# Recognition of a LytTR family regulator by a nanobody

An arginine stood out among the strands that formed the binding site on this LytTR family transcriptional regulator from *Spirosoma profusum*. The starting nanobody met it with a salt bridge, a tryptophan ring and a hydrogen bond to its backbone. All structures and outcomes described here are a model's predictions, plausible but untested by experiment.

Target sequence: MKSTPHLKPHIPDGTPQVSWLLAEGNYTHLHFHNGSQYLLAITLCKVCQRYPYLLRLNKQLAVDPTLIVGWQRLAAKQMIVVLERWGNRQTVVVSRRRIREVRQLLRQIKG

Starting nanobody: QVQLQESGGGLVQPGGSLRLSCAASGFLSSNTTLSWVRQAPGEGREWVSDILIGSDFIFYADSVKGRFTIARDNVKNTLYLLMDSLKSDDTAVYYCARQAISYTPTSGSNAHWGQGTQVTVSS

Structure prediction before any mutation:
């Protein structure tokens, strides 16, 4: 079994394969539900347009909402989201300008 | 740097209670979460409760809401988990864990784990 991975042409449009996206400067790390990773020389904002099911939490992170196991608004301008992925849990910050949108979406999807 | 020590586990009958302790040595900065995590034999880890340092903000997993209560003693630098109405499904090794809160999951803290304390609920 051997193949040379192609970094981009094998990702089908609109397929919900990506679990979360991380910004690194002008690059975006794509992390897939199957554990594979891909690096694109495209900004996070542009990559998010190709995967509209992802929820942007802050300037560095967009996630598949299925990874969110909890959230709470700590104050008017402070919100956290709890992610769970492969038995690991991490609490991340929602950027202030996105709190309203994230809260509304999470209420609709998860009650 | 930060060391965590759990204690207070034991054998208890269904419906019983236990109090777990997590003593933290060293300083915990703001933007840090302390957590209770449990693992039953042959199962993955389940995150039971989280508390944000510098805040009284607390999460509970749905499986334990109304039965478990987290409490903090800032003088002793100790976190407690009061477990009431225990069920056989609560049988597990319970760990205290520390994580930094960040903007990205891969650049989070080094998770620090204690050794764990066994809780066994059986008739």
């Amino acid at each position: 079994m051997k193949s040379t991975p192609h970094l981009k042409p094998h990702i089908p449009d609109g397929t919900p394969q990506v679990s979360w996206l991380l910004a690194e400067g002008n690059y975006t790390h794509l992390h897939f539900h199957n554990g594979s990773q891909y690096l694109l020389a495209i900004t996070l904002c542009k990559v998010c347009q190709r995967y509209p099911y992802l929820l942007r939490l802050n300037k560095q992170l967009a996630v598949d909402p299925t990874l969110i196991v909890g959230w709470q608004r700590l104050a008017a301008k402070q919100m956290i989201v709890v992610l769970e992925r492969w038995g690991n849990r991490q609490t991340v910050v929602v950027s202030r300008r996105r709190i309203r949108e994230v809260r509304q979406l999470l209420r609709q999807i998860k009650g | 740097q930060v060391q965590l020590q759990e204690s207070g586990g034991g054998l208890v009958q269904p419906g019983g209670s236990l109090r777990l302790s997590c003593a933290a040595s060293g300083f915990l900065s703001s933007n840090t979460t302390l957590s209770w995590v449990r693992q039953a034999p042959g199962e993955g880890r389940e995150w039971v409760s989280d508390i944000l340092i510098g805040s009284d903000f607390i999460f509970y997993a749905d499986s334990v809401k109304g039965r478990f209560t987290i409490a903090r003693d800032n003088v002793k630098n100790t976190l407690y988990l009061l477990m009431d109405s225990l069920k056989s499904d609560d049988t597990a090794v319970y760990y205290c864990a520390r994580q930094a809160i960040s903007y990205t999951p891969t650049s989070g803290s080094n998770a620090h784990w204690g050794q764990g304390t066994q809780v066994t609920v059986s008739s």

With each chain numbered sequentially, rather than by an antibody scheme, that arginine was the target's Arg89, held by the nanobody's Asp50, Trp47 and Gln99. Each variant was made from, and compared with, the working design, meaning the best nanobody up to that point.

## CDR3 along the target's strand

The first variant, Ser102Gly+Tyr103Arg, replaced a serine whose backbone paired with the target's Val93 and a tyrosine that lay against the target's Asn58 and Val93, bonding to Asn58 through its backbone. It was disfavored by the calculation. The nanobody could not be placed reliably; a more flexible loop or the missing ring may have been responsible.

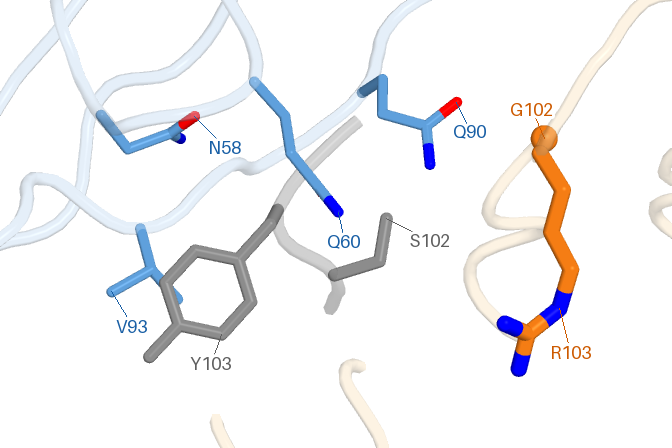
Ser102Gly+Tyr103Arg laid onto the earlier pose, with old side chains in gray, new ones in orange, and the target's Asn58, Gln60, Gln90 and Val93 in blue. In every panel, a dashed line is a polar contact in that particular model; the text goes by what most predictions agree on, which may be fewer bonds.

Gln99Arg+Thr104Val altered the glutamine bonded to the backbone of the target's Arg89 and a threonine resting on the target's Leu22 and Gln60. The result was a predicted loss, with no dependable binding geometry. A positive charge near Arg89 may have been repelled, although the changes were not separated.

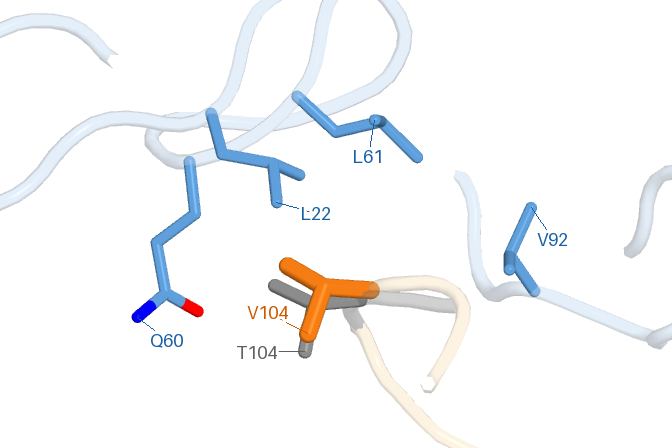
Thr104Val beside the target's Leu22, Gln60, Leu61 and Val92.

Gln99Asp changed the same glutamine alone. The modelled interface deteriorated, and the nanobody's position was again uncertain. Since variants with either charge fared worse, the glutamine's reach and neutral amide probably suited the backbone of the target's Arg89.

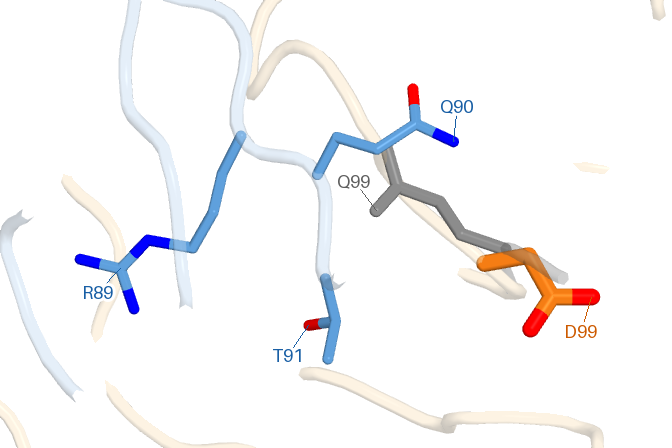
Gln99Asp laid onto the earlier pose, near the target's Arg89, Gln90 and Thr91.

## CDR2, CDR1 and the adjoining CDR3 contacts

Gly54Ile+Thr106Val involved two residues that had no consistent contact with the target. The calculation favored the pair, which entered the working design. Ile54 lay against the target's Leu74, the Val106 backbone bonded to the target's Gln90, and the nanobody's Ile101 reached the target's Ile80. Added nonpolar burial was a plausible cause, but neither change could be credited alone.

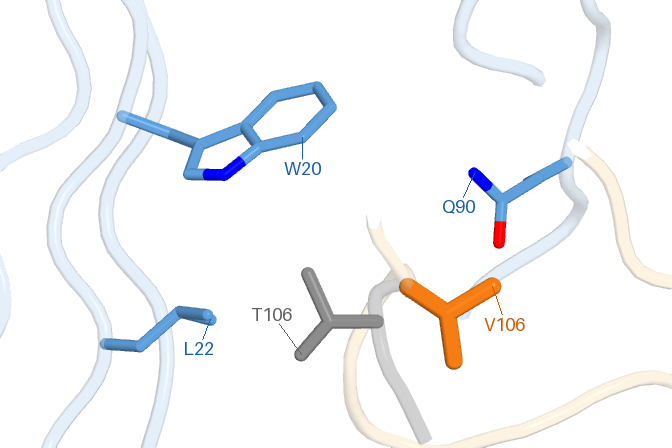
Thr106Val with the target's Trp20, Leu22 and Gln90.

In Phe59Ser+Ser102Pro, the outgoing phenylalanine had covered the target's Gly70, Trp71 and Val82, while the serine's backbone paired with the target's Thr91 and Val93. A large predicted loss followed, and no trustworthy arrangement emerged. Either change could have done harm: serine cannot fill the space of an aromatic ring, and proline lacks the amide hydrogen used in strand pairing.

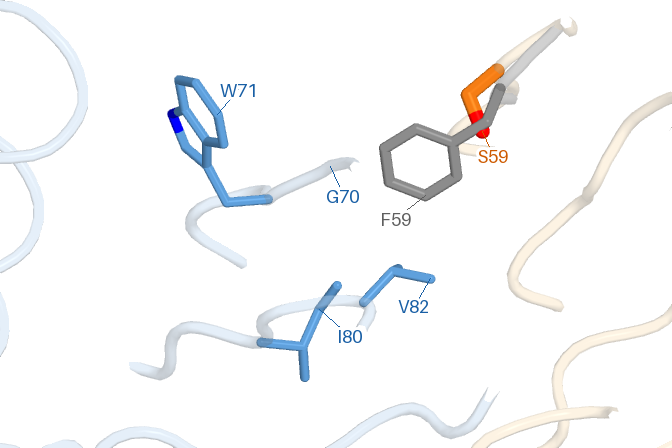
Phe59Ser laid onto the earlier pose, facing the target's Gly70, Trp71, Ile80 and Val82.

Thr33Val changed a CDR1 residue that only grazed the target's Thr91. The modelled interface improved greatly, and the change was kept. Val33 now packed against Thr91, while the nanobody's Leu52 took over from Ile54 on the target's Leu74. Valine has nearly the shape of threonine, with a methyl in place of the hydroxyl, so it probably allowed close contact without the cost of stripping water from a polar group.

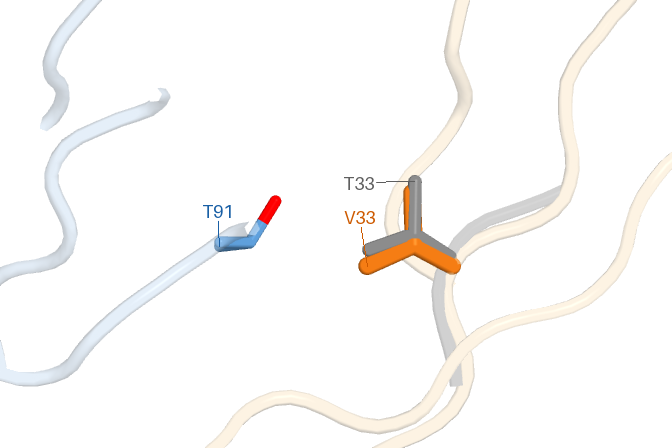
Thr33Val next to the target's Thr91.

## The middle of CDR3

Thr104Val+Val106Thr exchanged the threonine on the target's Leu22 and Gln60 and the valine whose backbone bonded to the target's Gln90. The prediction was essentially unchanged, and the working design stood. Val104 kept the same partners, Thr106 added hydrogen bonds to the target's Arg85 and Gln90, and the nanobody's Pro105 met the target's Val92. New polar bonds may merely have replaced bonds to water, or the two changes may have offset each other.

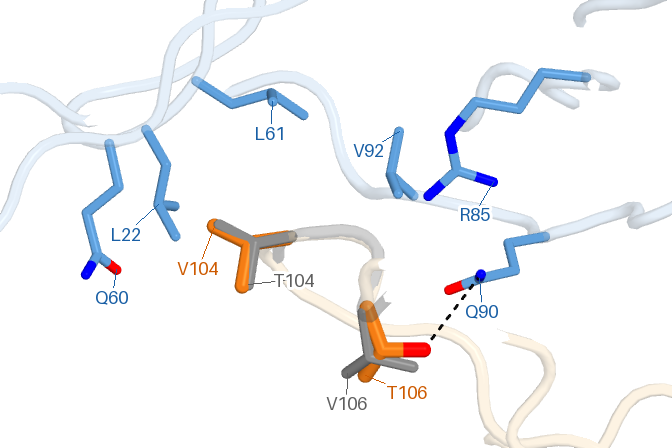
Thr104Val+Val106Thr among the target's Leu22, Gln60, Arg85, Gln90 and Val92.

Ile58Lys+Ser102Thr combined a CDR2 position lacking any regular partner with the serine paired to the target's Thr91 and Val93. This gave a predicted gain, and both changes were carried forward. Lys58 remained free of steady contacts and Thr102 preserved the pairing. The nanobody's Ile101 gained the target's Val92, while its Pro105 stopped packing against the target's Gln90. Branched threonine may have steadied the extended backbone, or lysine may have better suited a position outside the interface.

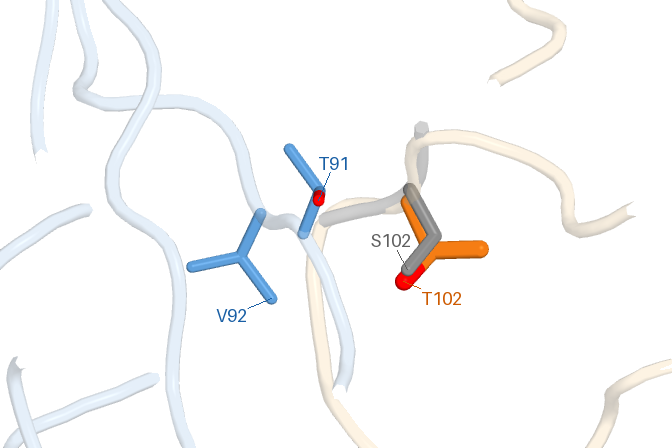
Ser102Thr alongside the target's Thr91 and Val92.

Tyr103Lys+Ser107Arg replaced the ring on the target's Asn58 and Val93 and a serine that brushed the target's His31 and Gln37. The pair was expected to reduce affinity. Lys103 kept the backbone bond and the Val93 contact but no longer packed against Asn58, and Arg107 added only a glancing contact with the target's Trp86. The nanobody's Pro105 also lost the target's Leu22. Flexible, charged chains apparently did not make up for the lost packing.

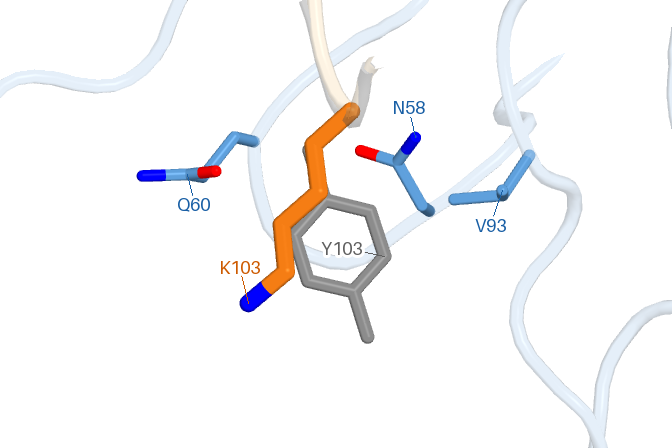
Tyr103Lys with the target's Asn58, Gln60 and Val93.

## Around the target's Val82, Arg89 and Gln90

Before Phe59Ile+Gly108Asn, the phenylalanine spanned the target's Gly70, Ile80 and Val82, and the glycine's backbone bonded to the target's Gln90. The calculation disfavored the variant. Ile59 retained only Val82, Asn108 had no stable partner, and the nanobody's Leu52 left the target's Leu74. New contacts elsewhere, with the target's Trp71, Gln72 and Gly87, seemingly could not offset the smaller nonpolar surface and the missing bond.

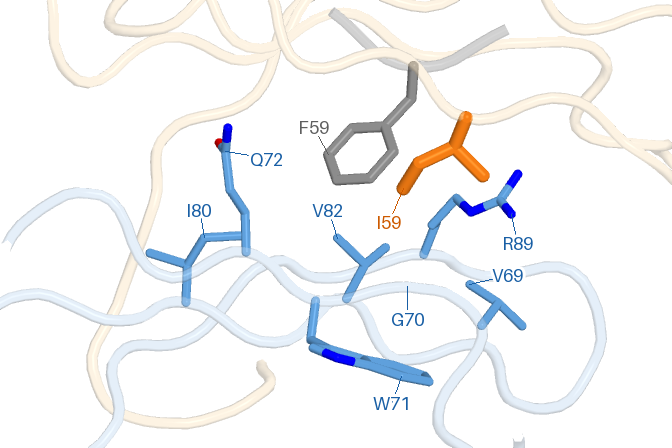
Phe59Ile near the target's Gly70, Trp71, Ile80 and Val82.

Gly108Glu changed only the glycine bonded to the target's Gln90, and the modelled interface deteriorated. Like asparagine, glutamate lost that bond. The loop may have needed a backbone conformation or close approach that glycine permits most easily.

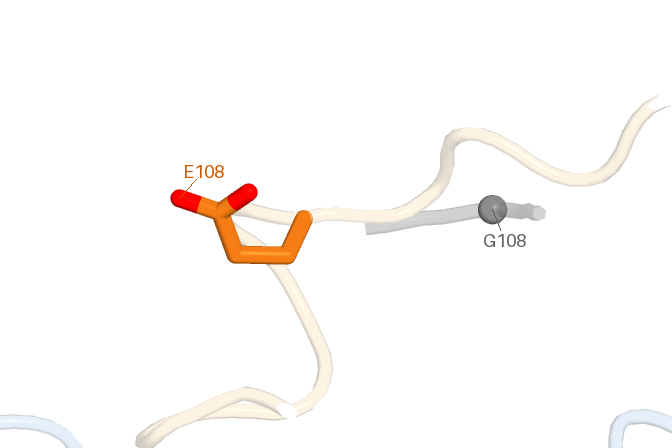
Gly108Glu, with the old nanobody laid onto the new pose and no target residue near enough to draw.

Asp50Leu+Val106Ala replaced the aspartate bridged to the target's Arg89 and the valine whose backbone bonded to the target's Gln90. It was strongly disfavored by the calculation. Leu50 lay on the target's Val82 and the Ala106 backbone bonded to the target's Arg85 and Gln90, but other nanobody residues lost packing against the target's Leu74, Ile80 and Val92. Depriving Arg89 of its countercharge was the likeliest cause, though that change was not tested alone.

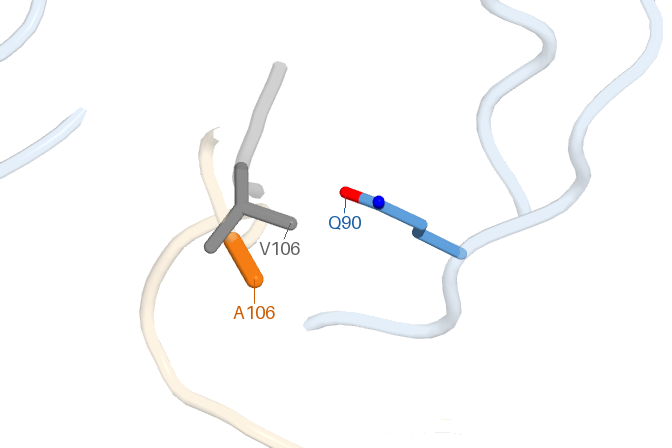
Val106Ala beside the target's Gln90.

## The flanks of the site

Thr104Trp changed the threonine lying against the target's Leu22 and Gln60. The predicted loss was large. Tryptophan touched the same residues, so the contacts did not explain it. Its bulk may have been hard to accommodate, given that the earlier variant pairing Val104 with Thr106 was tolerated.

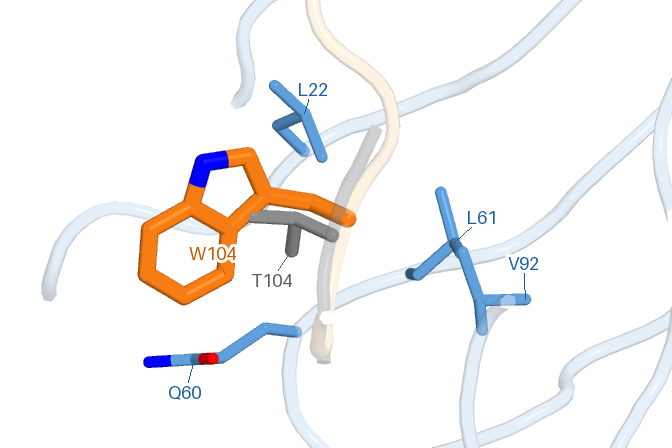
Thr104Trp with the target's Leu22, Gln60, Leu61 and Val92.

Ile54Asn altered a residue that by now only skimmed the target's Leu74 and Gln78. It was expected to reduce affinity greatly. Asn54 made the same light contacts, but the nanobody's Ile101 and Pro105 lost the target's Val92 and Leu22, respectively. The isoleucine may have helped seat the nanobody as a whole.

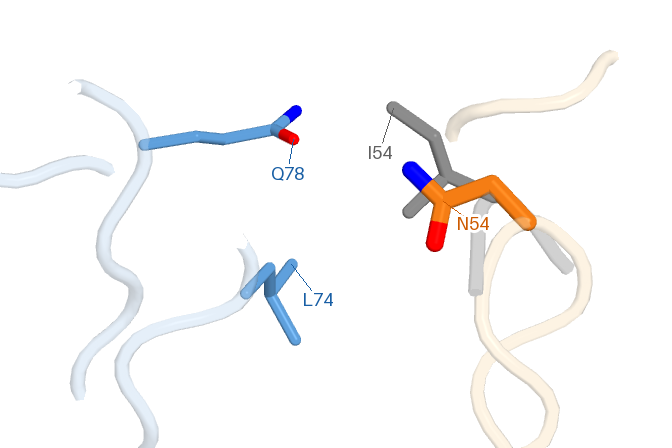
Ile54Asn near the target's Leu74 and Gln78.

Ile54Thr put a smaller branched residue in place of that same lightly engaged isoleucine. The modelled interface deteriorated sharply. Thr54 had no lasting contact, and in CDR3, Pro105 left the target's Leu22 and Gly108 lost its bond to the target's Gln90. Both polar replacements suggested that a nonpolar side chain mattered more here than its sparse contacts implied.

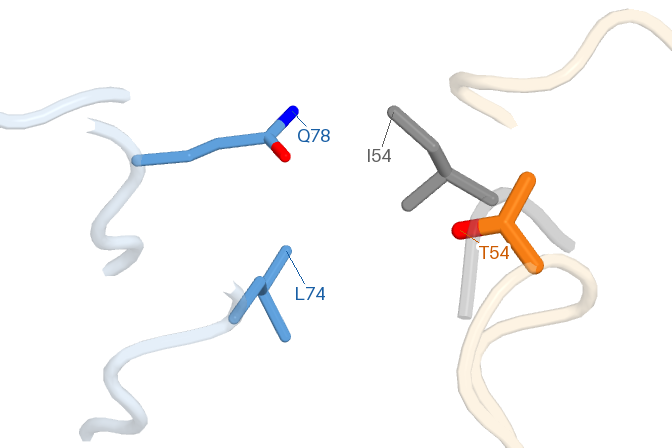
Ile54Thr with the target's Leu74 and Gln78.

Asn110Glu changed a CDR3 residue in marginal contact with the target's Gln90. The outcome was a predicted loss. Glu110 found no steady partner, and the nanobody's Pro105 and Gly108 again gave up the target's Leu22 and Gln90, respectively. The longer, charged side chain perhaps shifted the loop.

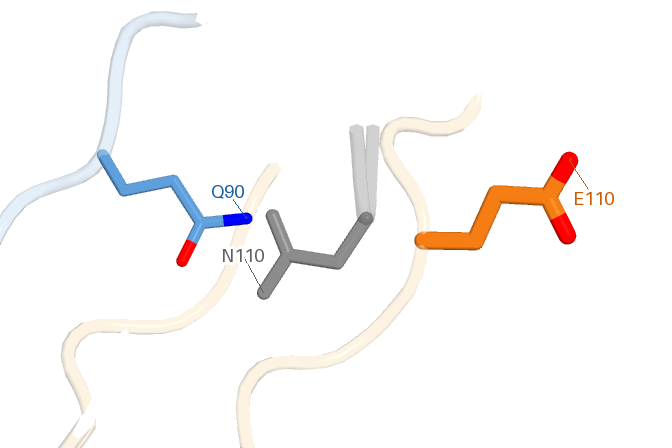
Asn110Glu and the target's Gln90.

## The whole interface

The best design carried Thr33Val+Gly54Ile+Ile58Lys+Ser102Thr+Thr106Val. The calculation strongly favored it over the starting nanobody, and its interface was modelled with confidence.

Final nanobody: QVQLQESGGGLVQPGGSLRLSCAASGFLSSNTVLSWVRQAPGEGREWVSDILIISDFKFYADSVKGRFTIARDNVKNTLYLLMDSLKSDDTAVYYCARQAITYTPVSGSNAHWGQGTQVTVSS

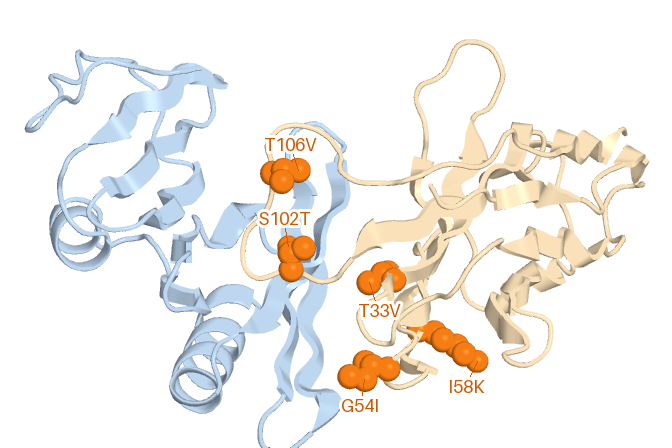
The final complex, with the target in pale blue, the nanobody in pale orange and the side chains that differ from the start as orange spheres.

The predictions favored a binder that surrounded the target's Arg89 with an acidic Asp50, an aromatic Trp47 and a neutral Gln99, and that paired its backbone at Thr102 with the target's Thr91 and Val93. Nonpolar side chains supplied much of the rest: Val33 and Ile101 on the target's Thr91, Leu52 and Ile54 near its Leu74, and Pro105 against its Trp20, Leu22, Leu61 and Leu83. The favored designs also kept aromatic rings at binder positions 59 and 103, a compact residue at 104, glycine at 108 and asparagine at 110.

Single changes in the binder argued against polar residues at 54, aspartate at 99, tryptophan at 104 and glutamate at 108 or 110. Paired changes cautioned, less directly, against removing the salt bridge or either ring, and against glycine or proline at 102. Overall, the calculation preferred modest nonpolar additions that left the charge pair and backbone bonds intact.